A small, mostly apolar patch of protein surface poses an awkward chemical problem, because a binder must match its shape closely while also providing for the polar groups in and around it. The site studied here, on a YCII-related domain-containing protein from Actinomycetes, presented aromatic rings, prolines, exposed backbone and an arginine to a nanobody. All structures and binding outcomes below came from prediction, and none was measured.

The target sequence was: MDDGAAHEPEEWVVLLHTPGPGVDGPIFGDPRFAHHRAFLQSMAERGWLVAAGPFGDAGAEGMTVLRVRGPGAAAEAKRLAEADQSVTQGLLTVRVRPWRVVSQAEPATS

The starting nanobody, which served as the first running best, was: EVQLVESGGGLVQAGGSLRLSCVASGILSFGDFMAWYRQPPGNERDWVATILGDWTYYADSVKGRFTVSRDNAKNTLYLQMNSLEPEDTATYYCWDFDEEIWGQGTLVTVSS

Predicted structure:
């Protein structure tokens, strides 16, 4: 049995969202955005969600950062992100990108 | 069961103000992602305003006149409507993106 010291490297996955083709209305005014919230909640329940939100500049684009561990986790994250009903129903388009983190600060303490 | 109940609608003269409330009832963790919609008579439901945490978003037709806000202690979402116009006449609904539920609506009539 492994003593628990076997390395299980974290993999980081970035999800880049843009409005789907033909979507002209405000994303945050479309009730179907609830599906994307359900997807984010499922990522949080898995312990994978680091942060998510829209970019503060122009457009209706957003980013989600996931940190996953274990065999096949990054592939599963991609599968789940592409199966998000906000994506399959065409409200959002997602690009899933592996991300190599070379600089990371510790979270602030209270 | 979880319900959202809107109130505060009524008849108001053009140029006037109203404040709508949306109160959560039942066992509800009041979400930080909520919106107001309105349905003018004979028309489809239109988006009015959204609150997401500390951020607010508004339809162009109401920007500068309407303000969405929330009071977490009272589990209440508000819509302050100023400088009302006859085109604002509609039934107003609240929506919770996390619970995926609608309120029952409150009618606002703006007369000239």
């Amino acid at each position: 049995m492994d003593d628990g010291a076997a390395h299980e490297p974290e993999e980081w996955v970035v999800l880049l969202h843009t409005p789907g083709p033909g979507v002209d209305g405000p994303i945050f005014g479309d009730p179907r955005f609830a599906h994307h919230r359900a997807f984010l909640q499922s990522m949080a329940e898995r312990g994978w969600l680091v942060a998510a939100g829209p970019f503060g500049d122009a457009g209706a684009e957003g980013m989600t950062v996931l940190r996953v561990r274990g065999p096949g986790a990054a592939a599963e994250a991609k599968r789940l992100a592409e199966a998000d009903q906000s994506v399959t129903q065409g409200l959002l388009t997602v690009r899933v990108r592996p991300w190599r983190v070379v600089s990371q600060a510790e979270p602030a303490t209270s | 069961e979880v319900q959202l109940v809107e109130s505060g609608g009524g008849l108001v003269q053009a140029g006037g103000s109203l404040r709508l409330s949306c109160v959560a009832s039942g066992i509800l963790s009041f979400g930080d992602f909520m919106a107001w919609y309105r349905q003018p008579p004979g028309n489809e439901r239109d988006w009015v305003a959204t609150i997401l945490g500390d951020w607010t978003y508004y339809a162009d037709s109401v920007k500068g006149r309407f303000t969405v806000s929330r009071d977490n202690a009272k589990n209440t979402l508000y819509l302050q409507m100023n400088s009302l116009e006859p085109e604002d006449t509609a039934t107003y609904y609240c929506w919770d993106f996390d619970e995926e539920i609608w309120g029952q609506g409150t009618l606002v009539t703006v007369s000239s």

Residues were numbered sequentially along each chain, without an antibody numbering scheme.

## Mutant 1: E100L

The swap E100L replaced a CDR3 glutamate that rested against the target's Ala34. Following this swap, the target was predicted to be bound far more weakly than by the running best. No reliable pose emerged. Leucine might seem a natural partner for alanine, but its branched side chain may have fitted poorly or disturbed the loop.

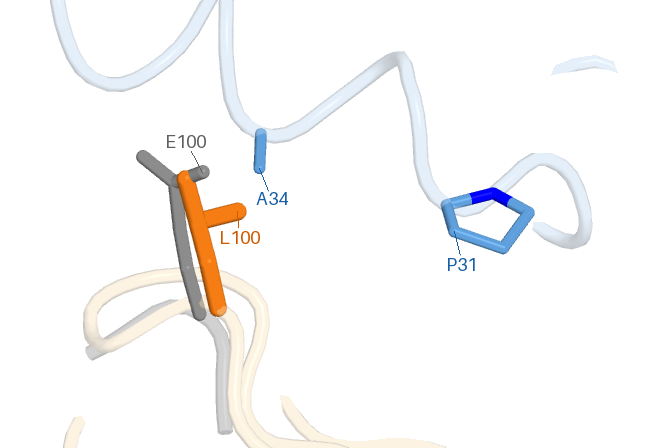
E100L overlaid on the earlier pose near target Pro31 and Ala34, with the old side chain gray, the new one orange and target residues blue. These views use one predicted model apiece and draw its polar contacts as dashes; a bond that most other predictions lack is treated as absent in the text.

## Mutant 2: F97L/E100S

F97L/E100S altered CDR3, where Phe97 lay against target Pro31, Phe33 and Ala34, and Glu100 against Ala34. Compared with the running best, the mutant was computed to bind more weakly. Leu97 only grazed Pro31 and Ala34, Ser100 made no lasting contact, and framework residues Tyr37 and Trp102 lost Pro31. The smaller side chains probably covered the target's helical surface less well.

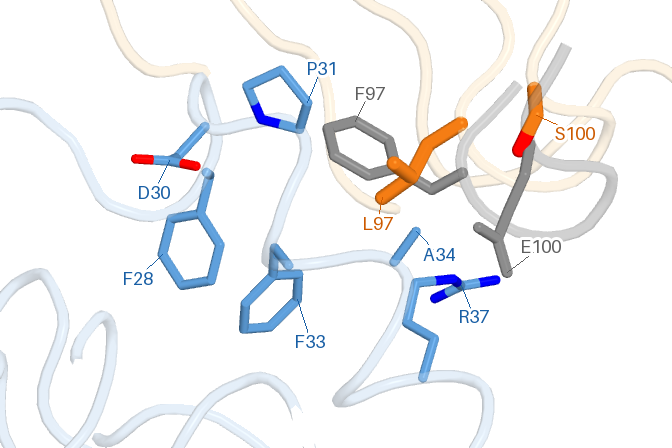
F97L/E100S with target Pro31, Phe33 and Ala34.

## Mutant 3: Y57W/E100N

In Y57W/E100N, the residues replaced were Tyr57 of CDR2, which met target Phe28, and Glu100, beside target Ala34. Against the running best, the pair sharply lowered predicted affinity. Trp57 kept Phe28 and reached target Pro54, but Asn100 held no contact. The binder's Tyr37 and Trp95 also lost Pro31, and its Phe97 lost target Phe33. An added contact in CDR2 apparently could not offset this loosening elsewhere.

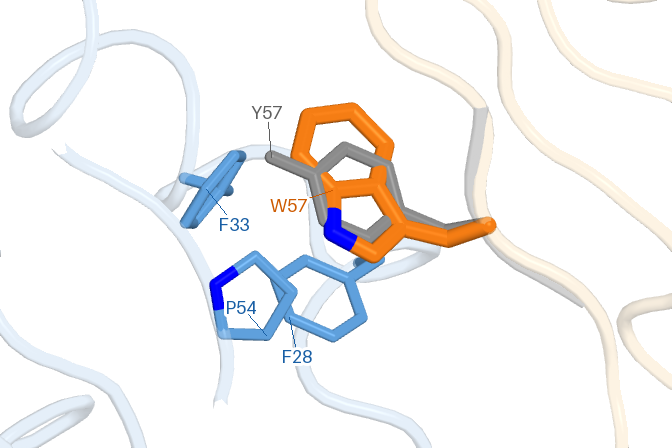
Y57W with target Phe28, Phe33 and Pro54, the old binder overlaid on the new pose.

## Mutant 4: T50Q/Y57V

T50Q/Y57V changed CDR2, in which Thr50 hydrogen-bonded to the backbone of target Phe28 and Tyr57 leaned on the same residue. Given these swaps, the binder was expected to bind much worse, and it could not be placed with confidence. Glutamine may have been too long to reproduce the hydrogen bond, or valine too short to replace the ring.

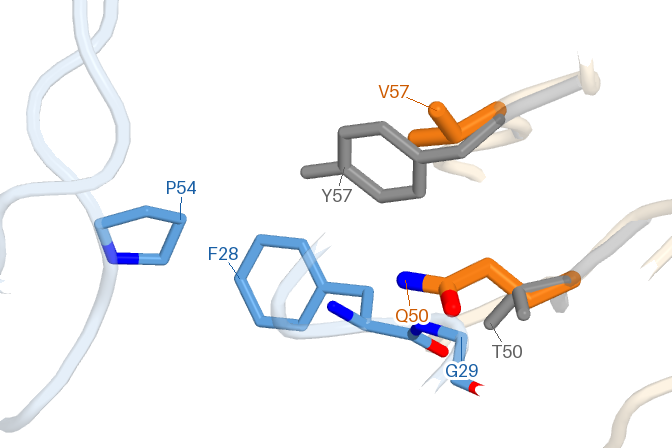
T50Q/Y57V overlaid on the earlier pose near target Phe28, Gly29 and Pro54.

## Mutant 5: F33Q/L52F

F33Q/L52F involved the binder's Phe33, a CDR1 residue nestled against target Phe28, Phe33 and Arg37, and Leu52 of CDR2, which only brushed Phe28 and Arg37. The predicted effect was a large reduction in binding, with no dependable pose. A polar amide would plausibly suit the aromatic patch poorly, although the added bulk at position 52 could also have contributed.

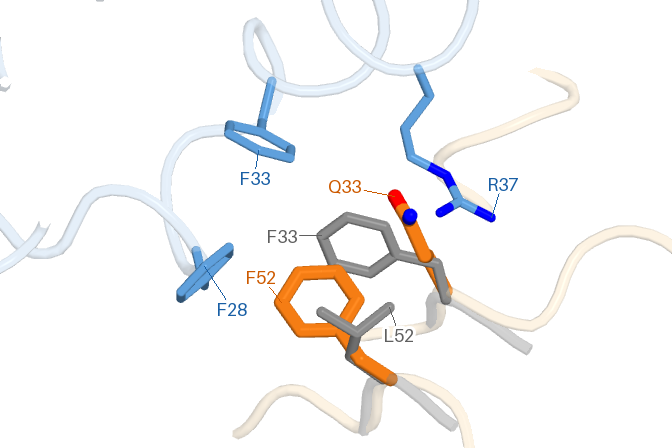
F33Q/L52F overlaid on the earlier pose near target Phe28, Phe33 and Arg37.

## Mutant 6: F97L/D98N

F97L/D98N replaced the CDR3 ring covering target Pro31, Phe33 and Ala34, along with Asp98, which formed a salt bridge to target Arg37. The target was predicted to be held less well than by the running best. Neither new residue kept a steady contact, and the pose shifted. The binder's Trp47 gained Phe28, while its Tyr37 lost packing on Gly29 and Pro31 and its Trp95 lost Pro31. Neutral asparagine cannot form a salt bridge, so CDR3 probably gave up both electrostatic and apolar anchorage.

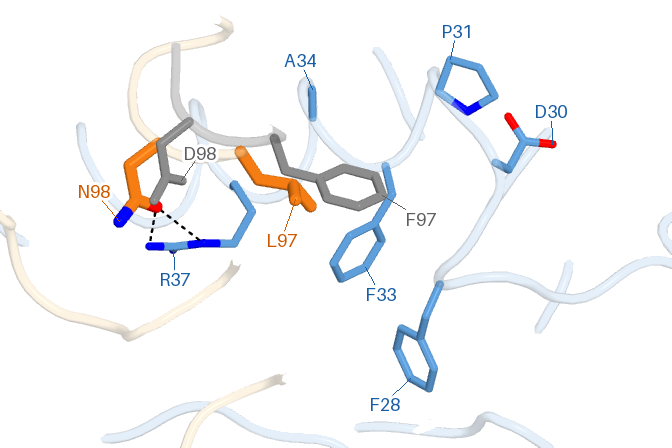
F97L/D98N with target Pro31, Phe33, Ala34 and Arg37.

## Mutant 7: F33Y/D98Y

F33Y/D98Y put tyrosine in place of the CDR1 ring lying among target Phe28, Phe33 and Arg37, and of the aspartate paired with Arg37. Beside the running best, this mutant was modelled as a far weaker binder. Its pose was uncertain. Burying a hydroxyl at position 33 may have been costly, as may exchanging the charge at position 98 for a bulky ring.

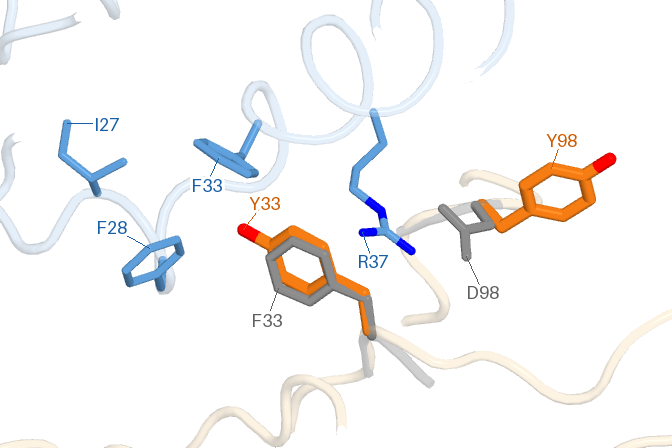
F33Y/D98Y overlaid on the earlier pose near target Phe28, Phe33 and Arg37.

## Mutant 8: Y57F

Y57F removed only the hydroxyl from the CDR2 ring that touched target Phe28. Predicted affinity stayed near baseline, and the swap was not carried forward. The pose nevertheless moved, with Phe57 meeting both Phe28 and Phe33 of the target. The binder's Phe33 traded Arg37 for Ala34, Trp47 gained Phe28 and Leu52 gained target Phe33, while Tyr37 lost packing on Gly29 and Pro31. The hydroxyl thus seemed dispensable, with gains and losses roughly cancelling.

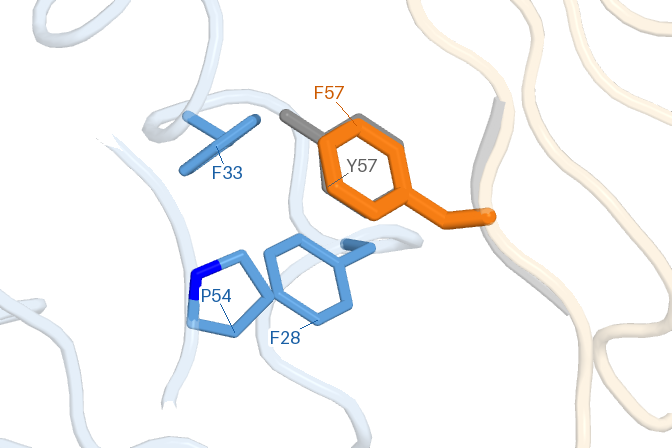
Y57F with target Phe28, Phe33 and Pro54, the old binder overlaid on the new pose.

## Mutant 9: F97D

F97D exchanged the CDR3 ring on target Pro31, Phe33 and Ala34 for a carboxylate. With this swap alone, the binder was expected to bind far worse, and no credible pose was found. Aspartate offers little apolar surface and is costly to strip of water, which probably made it a poor match for this patch.

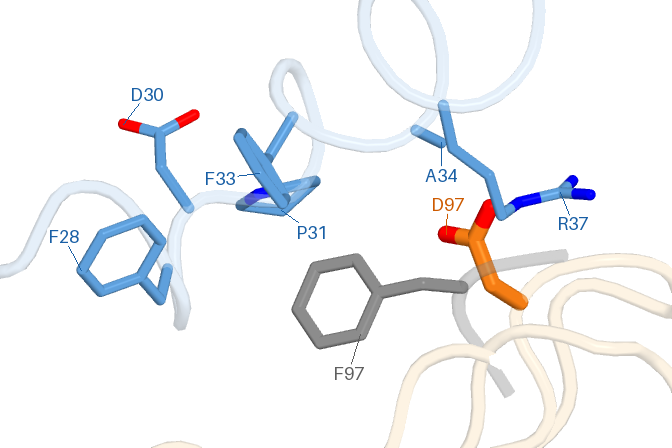
F97D with target Pro31, Phe33 and Ala34.

## Mutant 10: F33W/F97V

F33W/F97V enlarged the CDR1 residue facing target Phe28, Phe33 and Arg37, and shrank the CDR3 residue facing Pro31, Phe33 and Ala34. The prediction was a steep loss of binding, without a trustworthy pose. Both replacements were hydrophobic, so shape was the likelier problem: tryptophan may have crowded its site, or valine left a gap.

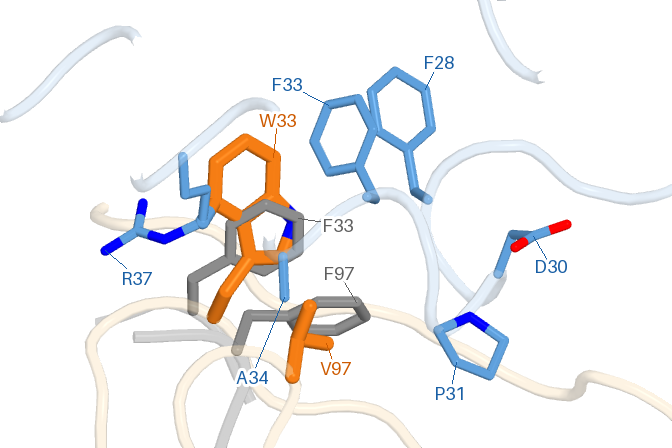
F33W/F97V with target Phe28, Pro31, Phe33, Ala34 and Arg37.

## Mutant 11: F33R

F33R introduced a positive charge where the CDR1 ring had met target Phe28, Phe33 and Arg37. The target was predicted to be bound much more poorly than by the running best, and the complex had no well-defined pose. The guanidinium would probably have been partly buried and close to the like charge of Arg37.

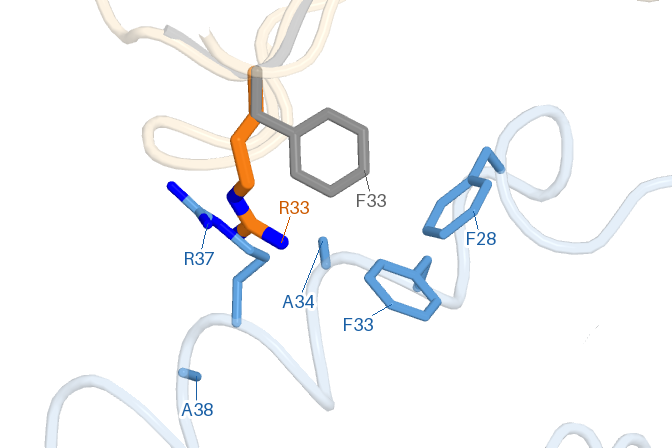
F33R overlaid on the earlier pose near target Phe28, Phe33 and Arg37.

## Mutant 12: G31L/E99R

G31L/E99R changed Gly31 of CDR1 and Glu99 of CDR3, neither of which was in steady contact with the target. The mutant was computed to bind more tightly and became the running best. Leu31 and Arg99 made no steady contact either, so direct interactions did not explain the gain. Altered loop conformation or overall charge may have been responsible.

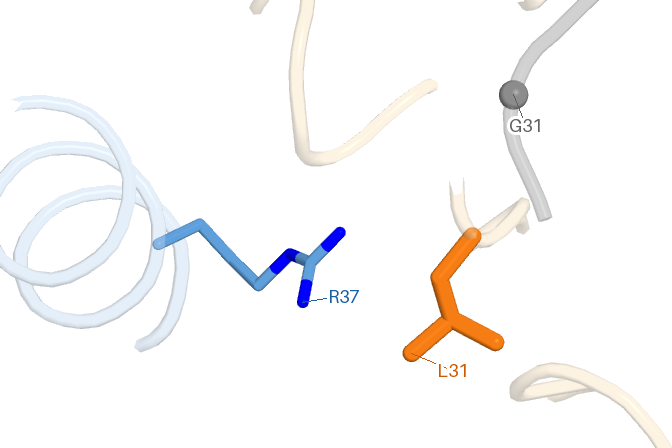
G31L near target Arg37, the old binder overlaid on the new pose.

## Mutant 13: L52F/Y57K

L52F/Y57K acted on CDR2, where Leu52 now lay against target Phe28 and Pro54, and Tyr57 against Phe28. Relative to the new baseline, the pair greatly lowered predicted affinity. Phe52 kept the leucine's partners, but Lys57 made no persistent contact. Losing the ring beside Phe28 was a plausible cause, though the swaps were not separated.

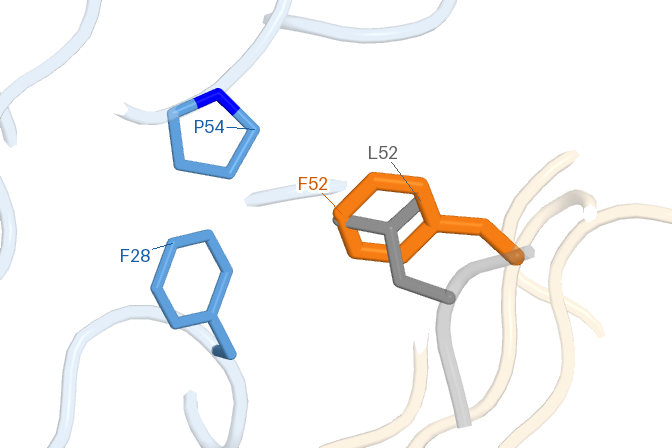
L52F with target Phe28 and Pro54.

## Mutant 14: G53S/E100P

G53S/E100P replaced Gly53 of CDR2, which had no stable target contact, and Glu100, which touched target Ala34. Given both swaps, the binder was expected to bind better, and it became the running best. Ser53 stayed clear of the target, Pro100 kept Ala34, and the binder's Asp32 gained a salt bridge to Arg37. Both swaps restrict backbone freedom, so either may have helped organize the loops. The glutamate's charge was apparently not required.

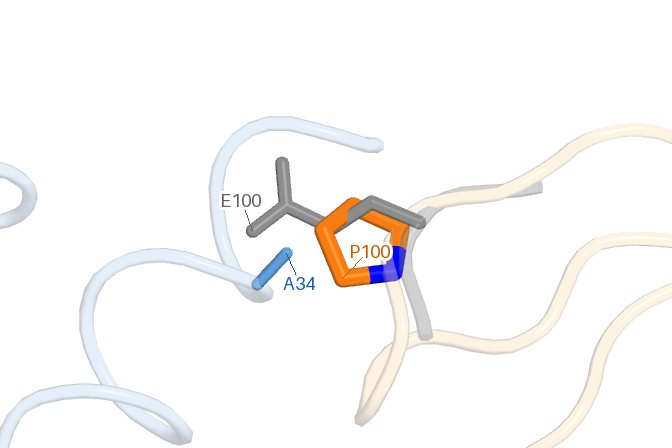
E100P with target Ala34.

## Mutant 15: F33M

F33M substituted a flexible thioether for the CDR1 ring in contact with target Phe28, Phe33 and Arg37. The swap was predicted to enhance binding and was carried into the running best. Met33 kept the same partners, suggesting a better fit to the same surface. Methionine can mould itself around aromatic rings without the polarity of glutamine, tyrosine or arginine, or the bulk of tryptophan.

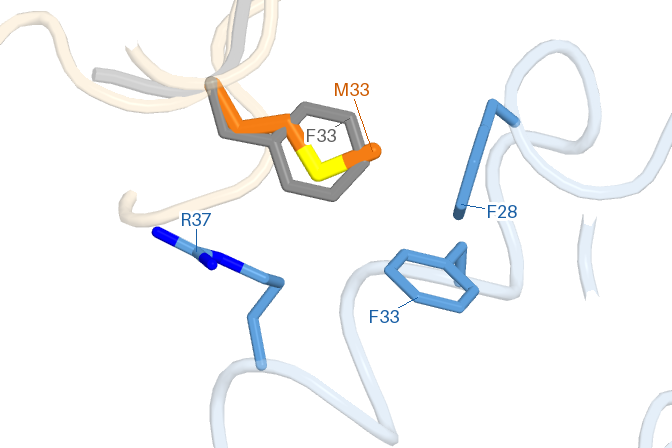
F33M with target Phe28, Phe33 and Arg37.

## Mutant 16: T50M/L52W

T50M/L52W enlarged Thr50, which by now packed against target Phe28 as well as bonding to its backbone, and Leu52, which touched Phe28 and Pro54. The target was predicted to be held far less well than by the running best, and no convincing pose resulted. Methionine lacks threonine's hydroxyl, and either larger side chain may have crowded Phe28.

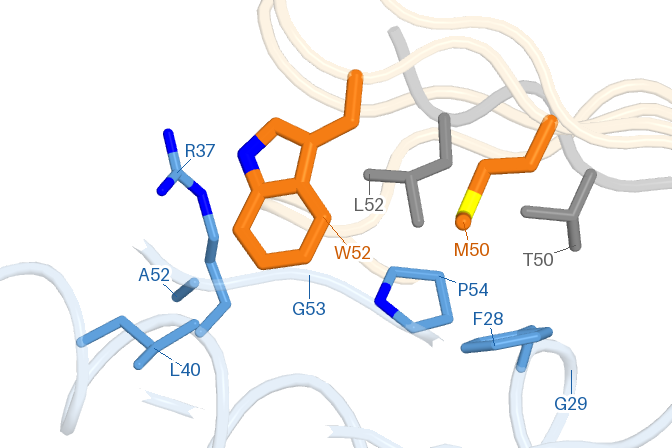
T50M/L52W with target Phe28, Gly29 and Pro54.

## Mutant 17: L52F/Y57F

L52F/Y57F placed phenylalanine at the CDR2 positions that had touched target Phe28 and Pro54 (Leu52) and Phe28 alone (Tyr57). This mutant was modelled as a weaker binder than the running best. Both rings met Phe28, but position 52 lost Pro54. Since Y57F alone had been about neutral, albeit in an earlier background, L52F was the likelier cause.

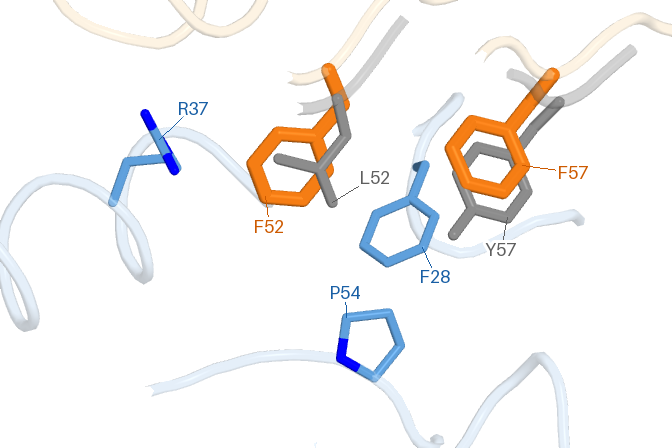
L52F/Y57F with target Phe28, Arg37 and Pro54.

## What the predictions favored

The best design overall was mutant 15, which carried G31L/F33M/G53S/E99R/E100P. It had a confidently modelled interface and was predicted to bind far better than the starting nanobody.

Its sequence was: EVQLVESGGGLVQAGGSLRLSCVASGILSFLDMMAWYRQPPGNERDWVATILSDWTYYADSVKGRFTVSRDNAKNTLYLQMNSLEPEDTATYYCWDFDRPIWGQGTLVTVSS

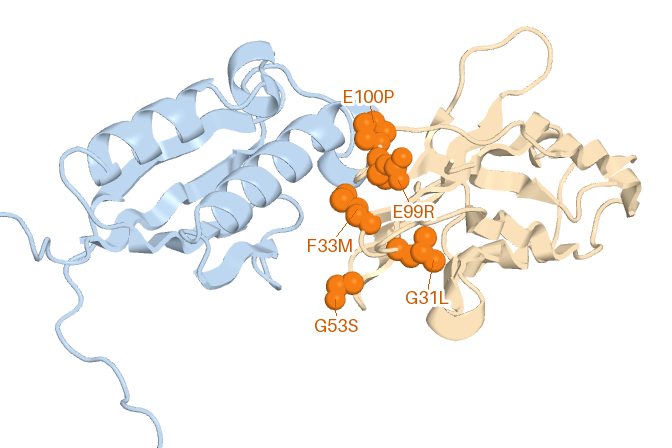
The final complex, with the target pale blue, the binder pale orange and side chains that differ from the start as orange spheres.

The predictions favored close apolar coverage of the target's Phe28, Pro31, Phe33 and Ala34. Binder position 33 did best with pliable methionine and position 97 with phenylalanine. Around target Phe28, the preferred set was Thr50 for its backbone hydrogen bond, Leu52, and tyrosine or phenylalanine at position 57. The binder's Tyr37, Trp47, Trp95 and Trp102, never varied, covered target Pro26, Gly29 and Pro31 between them, with Tyr37 also bonding to the Gly29 backbone. Target Arg37 was paired with the binder's Asp32 and Asp98, and Ala34 accommodated proline at position 100. Leu31, Ser53 and Arg99 accompanied gains without steady contacts, and their individual value remained unknown.

The clearest things to avoid, each tested alone, were arginine at binder position 33, aspartate at 97 and leucine at 100. Paired swaps argued less directly against shrinking Phe97, neutralizing Asp98, losing the ring at 57 or enlarging positions 50 and 52. Overall, the models favored apolar side chains sized to the patch, with acidic residues directed at Arg37.